# A nanobody at the surface of ferrous iron transport protein A

The target is ferrous iron transport protein A from Pseudomonadota: MRSLASLKAGQTGTVSGFTREDIVTQRLMQLGVLEGATVDVVRRAPAGDPIEIRILGYMLSLRTAEAETILIDPLDPT

The starting binder is a nanobody (VHH) of 120 residues: DVQLVESGGGLVQPGGSLRLSCAASGDISSIIIMGWYRQAPGKQRELVATIATETYIYYADSVKGRFTISRDNAKNTVYLQMNSLRPEDTAVYYCNAIAVIRPTGVDDYWGQGTLVTVSS

This is the structural model for those sequences.
Amino acid sequence: MRSLASLKAGQTGTVSGFTREDIVTQRLMQLGVLEGATVDVVRRAPAGDPIEIRILGYMLSLRTAEAETILIDPLDPT
Amino acid sequence: DVQLVESGGGLVQPGGSLRLSCAASGDISSIIIMGWYRQAPGKQRELVATIATETYIYYADSVKGRFTISRDNAKNTVYLQMNSLRPEDTAVYYCNAIAVIRPTGVDDYWGQGTLVTVSS
Repeated sequence: MRSLASLKAGQTGTVSGFTREDIVTQRLMQLGVLEGATVDVVRRAPAGDPIEIRILGYMLSLRTAEAETILIDPLDPT
Repeated sequence: DVQLVESGGGLVQPGGSLRLSCAASGDISSIIIMGWYRQAPGKQRELVATIATETYIYYADSVKGRFTISRDNAKNTVYLQMNSLRPEDTAVYYCNAIAVIRPTGVDDYWGQGTLVTVSS
């Protein structure tokens, strides 16, 4: 089971859920991070944070702590 | 700017149904996600259901199977069909819309709220 934080730039995954339910994850769901959504990691800063993703055709910038709450089924070819 | 107007709240008996509507107006072309939240007295606002542009839908566990969110893009309106209502569904229901900001980020918009009371 992988989190969104584990994906590299250029990788894609499908949201499978969240590690917890709180104000942070409710905000992510409000922003379209929903089970079944496709997320593309567009870029990561050299330190790995922030993480820029594309979801639902628009761009979000996430902190690592936020991305760690998002569970992913990777779709990226290995 | 985006304006959201909720309607359809009211008093209903347990087991009854209500349909909430949220009409969006203004700069609606930037809206990508709409949803319903509720806040009961003494509790935190909680997410009830969301619907994204690509028809991805979420329901809170407490309402799955009883509530249905839908969106009419031609009318820029989102609906919440609430069936099998229970006293614990009593709350003020708020519509929310998320609009994209360029180059990245979003703005949130909230309606005024509509009261739903489930009581015998």

Residues are numbered sequentially along each chain, not by an antibody scheme. All structures and binding outcomes here are computational estimates, and none has been measured.

The site on the target includes a helix bearing Gln26, Arg27, Met29, Gln30 and Leu31, the stretch from Gly32 to Ala37 that follows it, and a loop and strand carrying Leu56, Tyr58 and Met59. The binder's framework meets the helix. Of its three variable loops, CDR1 touches target Leu31, Gly32, Leu56 and Tyr58, CDR2 covers the patch around target Leu34 and Leu56, and CDR3 reaches from the helix to the strand.

Each trial edits the template, meaning the best design so far, and is compared with it. The starting binder is the first template.

## CDR3 along the helix and strand, with neighbouring loops

Trial 1 makes Asn96Tyr in CDR3, and predicted affinity is about the same. The asparagine's hydrogen bond to target Gln30 gives way to tyrosine packing against that residue. Binder Thr50 also gains contact with target Leu34, and binder Trp110 with target Gln30. The added packing may simply offset the lost bond, and the edit is not kept.

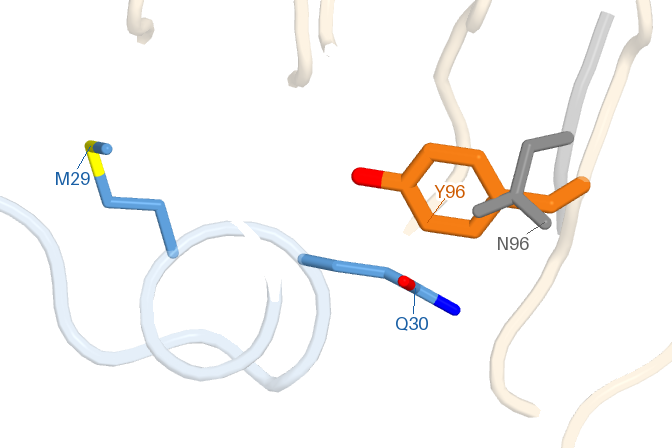
Asn96Tyr beside target Met29 and Gln30, with the old side chain in gray, the new one in orange and target residues in blue. The close-ups each come from a single predicted structure, whose polar contacts are dashed; only those that persist from model to model count as bonds in the text.

Trial 2, Glu54Arg/Asp108Phe, is expected to reduce affinity sharply. In the template, CDR2's Glu54 has no consistent partner, while CDR3's Asp108 forms a salt bridge with target Arg27. The variant cannot be placed reliably, so its contacts are unknown. Losing the charge pair is a plausible cause, though the charge reversal at binder position 54 may contribute.

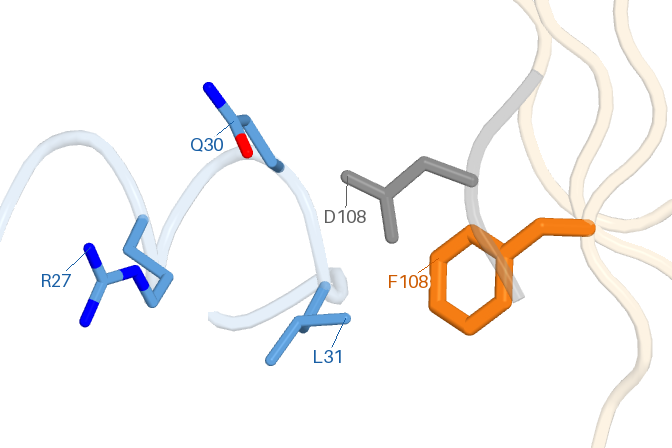
Asp108Phe with target Arg27, Gln30 and Leu31.

With Ile32Val/Ile98His in trial 3, the modelled interaction gets much weaker. Ile32 in CDR1 normally rests on target Tyr58, and Ile98 in CDR3 on target Gln30 and Leu31. No dependable pose emerges for the variant. A polar imidazole may be a poor replacement for a hydrocarbon next to leucine, but this trial cannot separate the two edits.

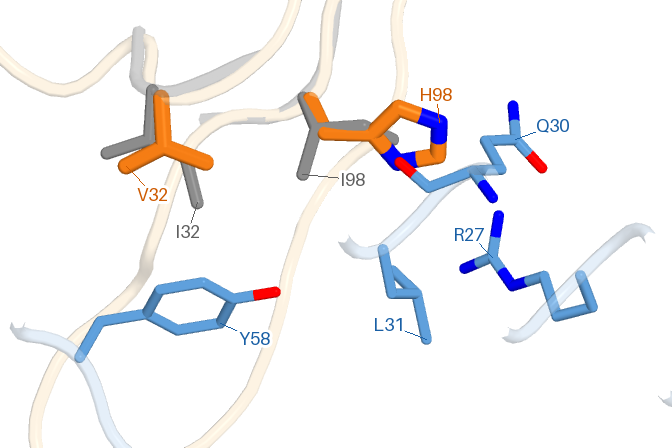
Ile32Val/Ile98His laid onto the template's pose, with target Arg27, Gln30, Leu31 and Tyr58.

Trial 4 combines Tyr56Ser/Asp108Val and is predicted to bind worse. Binder Tyr56, in CDR2, spreads over target Leu34, Gly36, Ala37 and Leu56. Serine is too short to cover that patch, and valine cannot replace the salt bridge to target Arg27. Either loss could matter, and the variant's placement is too uncertain to say which.

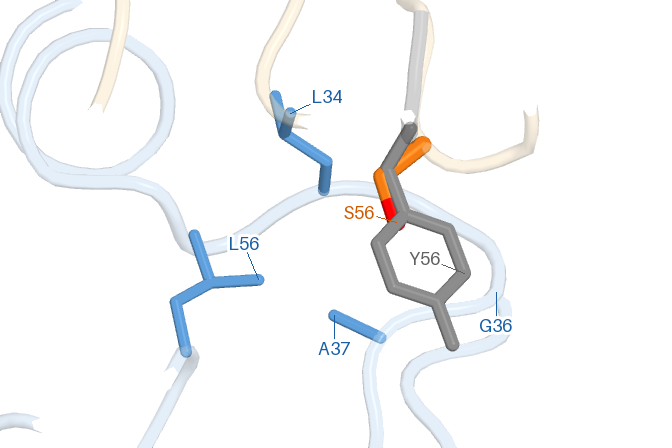
Tyr56Ser with target Leu34, Gly36, Ala37 and Leu56.

In trial 5, Val100Tyr/Thr104Ser leaves predicted affinity essentially unchanged. The larger residue at CDR3 position 100 keeps contact with target Tyr58 and extends to Met59, and binder Ile33 now reaches target Tyr58 too. However, Ser104 only grazes target Met59 and Ser61, where threonine packed on Met59, and binder Gly105 loses its backbone hydrogen bond to Met59. Gains and losses appear to cancel, and the template stays.

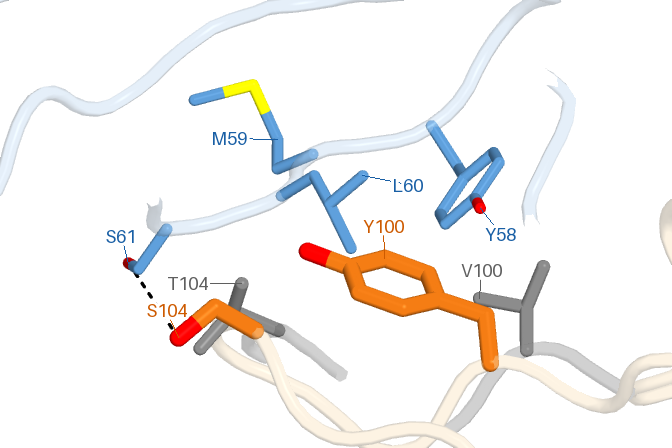
Val100Tyr/Thr104Ser along target Tyr58, Met59, Leu60 and Ser61.

## CDR1 and CDR2 around target Leu34, Leu56 and Tyr58

Trial 6 makes the single edit Ile32Leu, and predicted affinity is lower. Isoleucine at this CDR1 position leans on target Tyr58, whereas the leucine variant has no trustworthy pose. The two residues are equal in size and similarly hydrophobic, which suggests that the position of the branch matters.

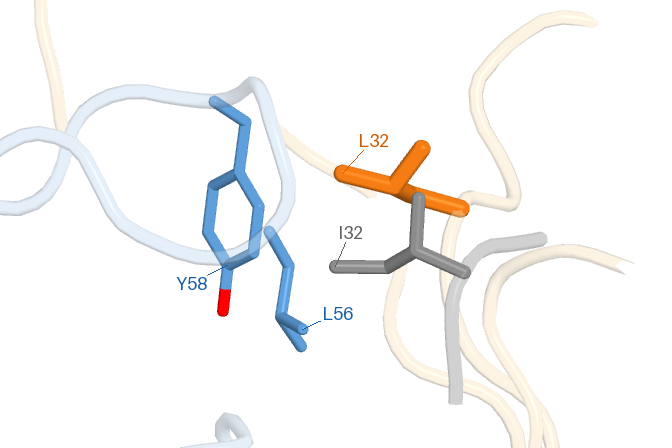
Ile32Leu near target Leu56 and Tyr58.

Trial 7, Tyr56Ser/Val100Ala, is predicted to bind about as well as the template and is not carried forward. Ala100 still meets target Tyr58, but Ser56 trades the tyrosine's broad coverage for a faint touch on target Leu56. The ring therefore seems dispensable, at least alongside Ala100, which points toward Asp108Val as the likelier problem in trial 4.

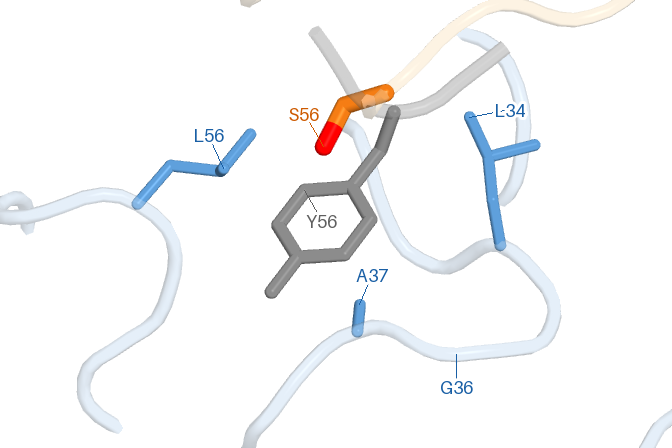
Tyr56Ser facing target Leu34, Gly36, Ala37 and Leu56.

Ala52Asp, in trial 8, is expected to reduce affinity greatly. The methyl group of this CDR2 alanine sits against target Leu56. Although the variant gives no reliable structure of the complex, a reasonable inference is that a larger, charged group fits badly there. A carboxylate pays heavily to shed water, and leucine offers no compensating partner.

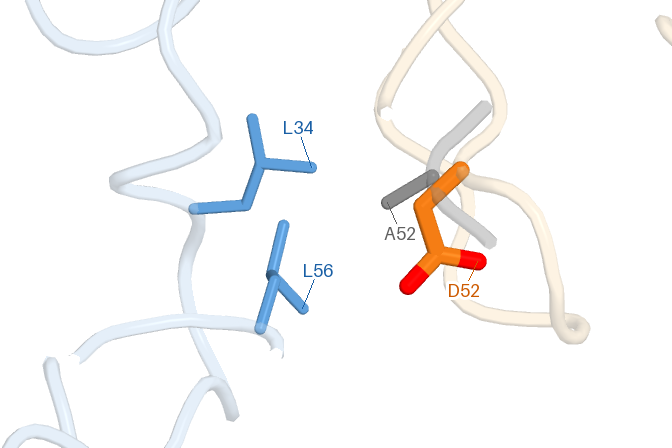
Ala52Asp laid onto the template's pose, with target Leu34 and Leu56.

Trial 9 introduces Tyr58Glu/Asn96Ile, and predicted affinity is far lower. In the template, binder Tyr58 in CDR2 lies against target Met29 and Leu34, and Asn96 hydrogen bonds to target Gln30. The new contacts cannot be established. Since trial 1 tolerates losing that bond, a charge against two hydrophobic residues is the stronger suspect, although isoleucine may bring problems of its own.

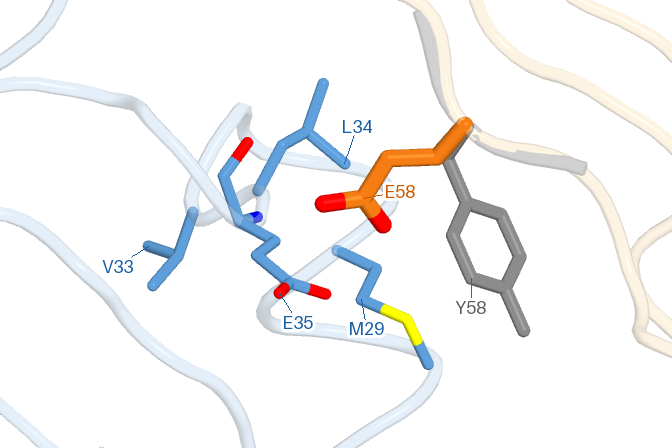
Binder Tyr58Glu laid onto the template's pose, with target Met29, Val33, Leu34 and Glu35.

The modelled interaction gets weaker with Ala52Gly/Tyr56His in trial 10. Both original residues touch target Leu56. Glycine removes the methyl group and loosens the backbone, while histidine offers a smaller, more polar ring. Poorer hydrophobic coverage could explain the result, but the pose is uncertain and neither edit is isolated.

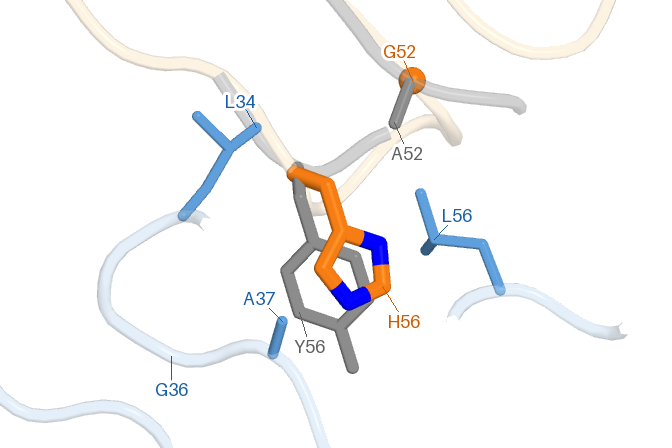
Ala52Gly/Tyr56His laid onto the template's pose, with target Leu34, Gly36, Ala37 and Leu56.

Trial 11, Tyr56Asn/Gly105Ser, is predicted to bind worse. Asn56 only skims the patch that tyrosine covered. In CDR3, Ser105 lacks glycine's backbone hydrogen bond to target Met59, and Val106 loses contact with target Leu31. Because trial 7 tolerates a small polar residue at binder position 56, the cost may lie in CDR3, where glycine could allow a backbone shape that serine disfavors.

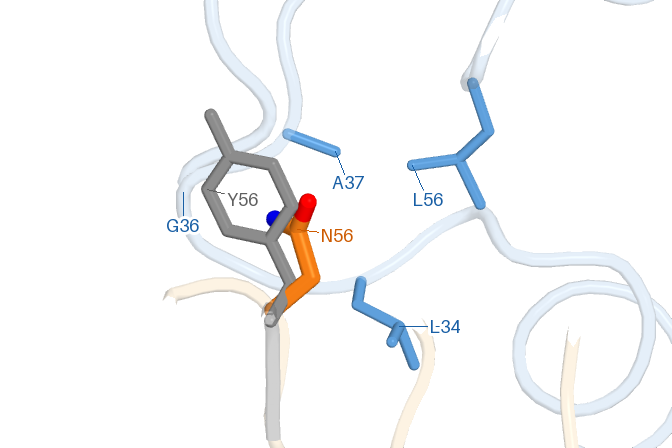
Tyr56Asn with target Leu34, Gly36, Ala37 and Leu56.

Trial 12 pairs Tyr56Leu/Asn96Tyr and is expected to enhance affinity, so both edits enter the template. Binder Leu56 packs on just Gly36 and Ala37 of the target. As in trial 1, Tyr96 packs on target Gln30 in place of the hydrogen bond, and binder Thr50 reaches target Leu34. Meanwhile, binder Leu47 loses target Met29, Val106 loses target Leu31, and Gly105 loses its bond to target Met59.

Asn96Tyr alone makes little difference, so the leucine appears to help, either by itself or together with Tyr96. An aliphatic side chain may suit the small glycine and alanine, but the contacts do not readily explain the gain.

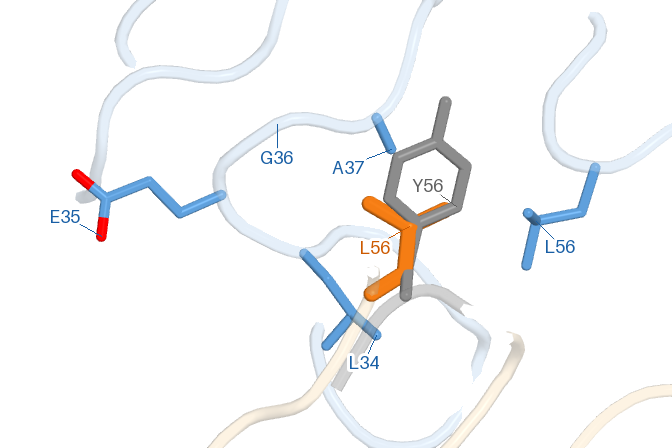
Tyr56Leu with target Leu34, Glu35, Gly36, Ala37 and Leu56.

## CDR3 from target Arg27 to Ser61

In trial 13, Asp108Tyr lowers predicted affinity. Tyrosine finds packing on target Gln30 and Leu31 but gives up the salt bridge to target Arg27. This single edit supports what trials 2 and 4 suggest: the charge pair seems to be worth more than a neutral side chain's packing.

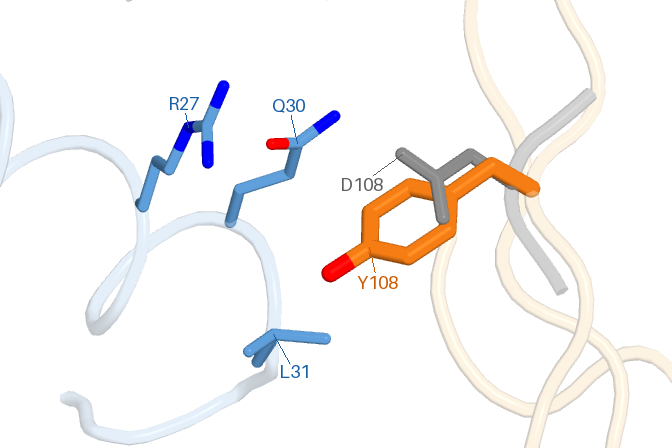
Asp108Tyr with target Arg27, Gln30 and Leu31.

Trial 14 makes Val100Pro, and the modelled interaction gets stronger. Proline rests on target Tyr58 as valine did, so the differences lie further along CDR3. Thr104 gains packing on target Met59, Gly105 recovers its backbone hydrogen bond to that residue, and Val106 returns to target Leu31. Proline restricts backbone rotation and may hold the loop in a shape that fits the strand. The edit joins the template.

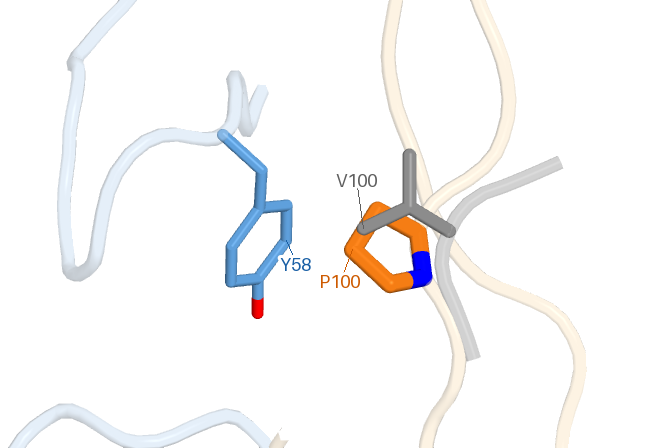
Val100Pro against target Tyr58.

Pro100Ile, in trial 15, is predicted to bind worse. Isoleucine also contacts target Tyr58, but binder Val106 again loses target Leu31. Every residue tried at position 100 reaches that tyrosine, so proline's advantage probably comes from its effect on the loop.

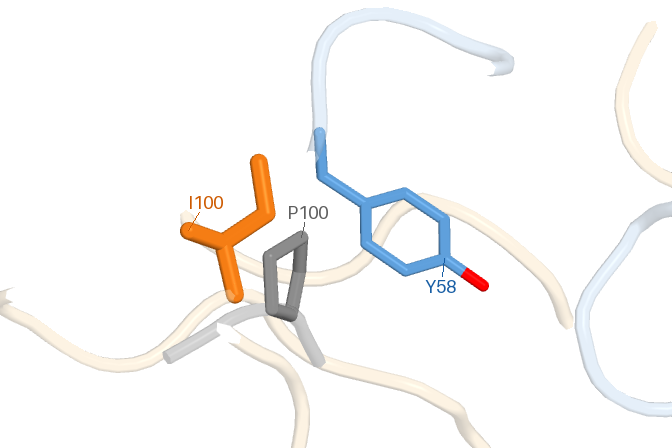
Pro100Ile against target Tyr58.

Trial 16, Leu56Ile/Thr104Tyr, is expected to reduce affinity. Ile56 keeps target Gly36 and Ala37 and adds Leu34, which binder Tyr58 also gains. In the current template, Thr104 lies along target Met59, Leu60 and Ser61, whereas Tyr104 meets only Met59. The bulky ring may fit the strand poorly, though altered branching at binder position 56 could also be responsible.

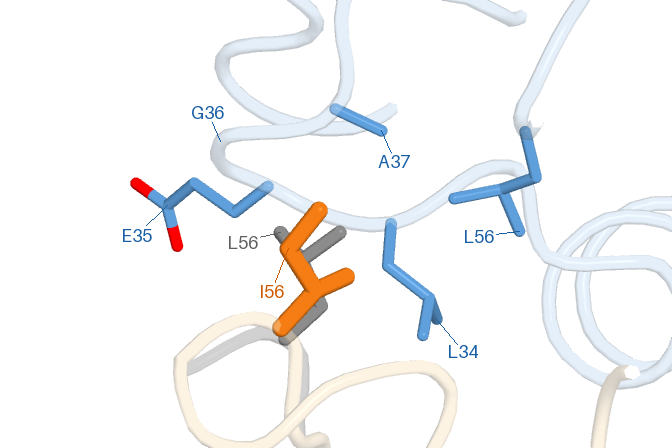
Binder Leu56Ile with target Leu34, Glu35, Gly36, Ala37 and Leu56.

## CDR1 and the target strand

Trial 17 makes Ile28Val, with no appreciable change in predicted affinity. Neither side chain at this CDR1 position has a lasting contact with the target, which fits the neutral outcome. The template keeps isoleucine.

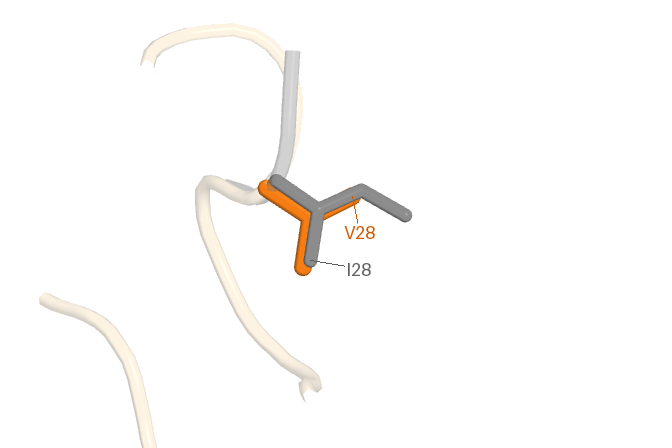
Ile28Val, with no target residue close enough to be drawn.

With Ile32Val/Ile33Val in trial 18, predicted affinity is higher, and both edits are kept. Val32 preserves the contact with target Tyr58. Ile33 packed on target Leu31, Gly32 and Leu56, while Val33 only brushes these and Gln30. The contacts do not explain the improvement, and neither edit can take sole credit, though shorter side chains may let the surrounding surface settle. Val32's presence here also makes Ile98His the likelier problem in trial 3, bearing in mind that the template has changed.

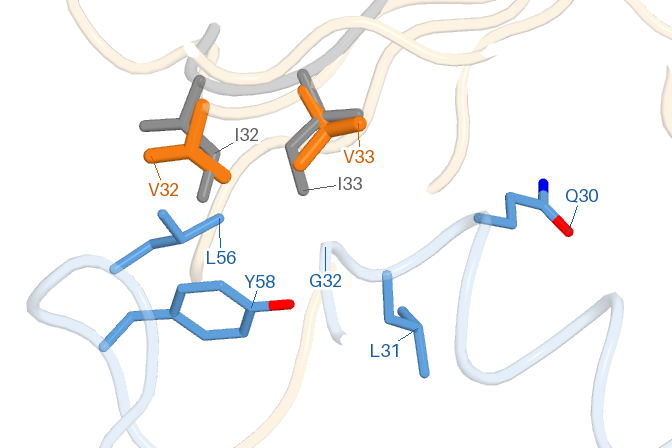
Ile32Val/Ile33Val with target Gln30, Leu31, Gly32, Leu56 and Tyr58.

Trial 19, Ile28Val/Thr104Val, leaves the modelled interaction about as strong as before and is not adopted. Binder position 28 still has no regular partner, and Val104 covers target Met59, Leu60 and Ser61 just as threonine does. The two have similar shapes, so shape seems to matter more here than the hydroxyl group.

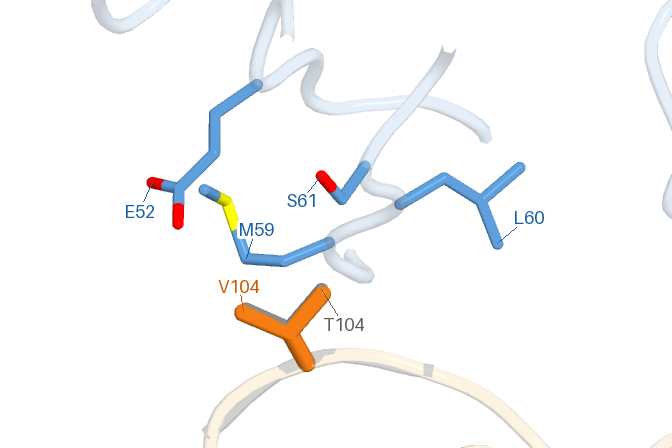
Thr104Val with target Glu52, Met59, Leu60 and Ser61.

## The whole interface

The best design overall comes from trial 18. It carries Ile32Val/Ile33Val/Tyr56Leu/Asn96Tyr/Val100Pro, has a confidently modelled interface, and is predicted to bind far better than the starting nanobody.

Its sequence is: DVQLVESGGGLVQPGGSLRLSCAASGDISSIVVMGWYRQAPGKQRELVATIATETLIYYADSVKGRFTISRDNAKNTVYLQMNSLRPEDTAVYYCYAIAPIRPTGVDDYWGQGTLVTVSS

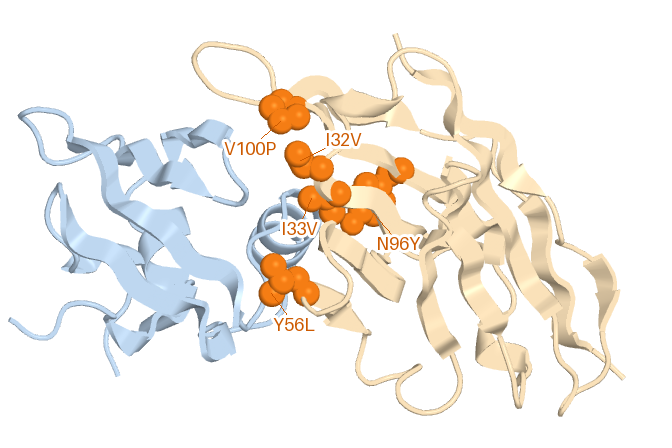
The final complex, with the target in pale blue, the binder in pale orange and side chains that differ from the start as orange spheres.

The predictions favor closely fitted, largely hydrophobic packing around a few polar anchors. At the target helix, they favor binder Asp108 paired with Arg27, and a hydrophobic Ile98 against Gln30 and Leu31. Binder Tyr96 also packs on target Gln30, while the framework supplies hydrogen bonds from Tyr37 to target Gln30 and from the Leu47 backbone to target Gln26.

Along the target strand, the favored CDR3 has proline at 100, a compact branched residue at 104, glycine at 105 for the backbone bond to target Met59, and Val106 against target Leu31 and Tyr58. CDR1 does best with valines at both 32 and 33. In CDR2, the preferred combination is a small nonpolar Ala52, leucine at 56 (tested alongside Tyr96), and an aromatic Tyr58 against target Met29.

The predictions argue against placing charge on the hydrophobic patch at binder position 52, and probably 58, against trading the salt bridge for packing, and against leucine at 32. More tentatively, they disfavor a polar residue at 98, a bulky one at 104 and replacing Gly105. This target appears to reward side chains that fit and support the loops more than side chains that simply touch more of its surface.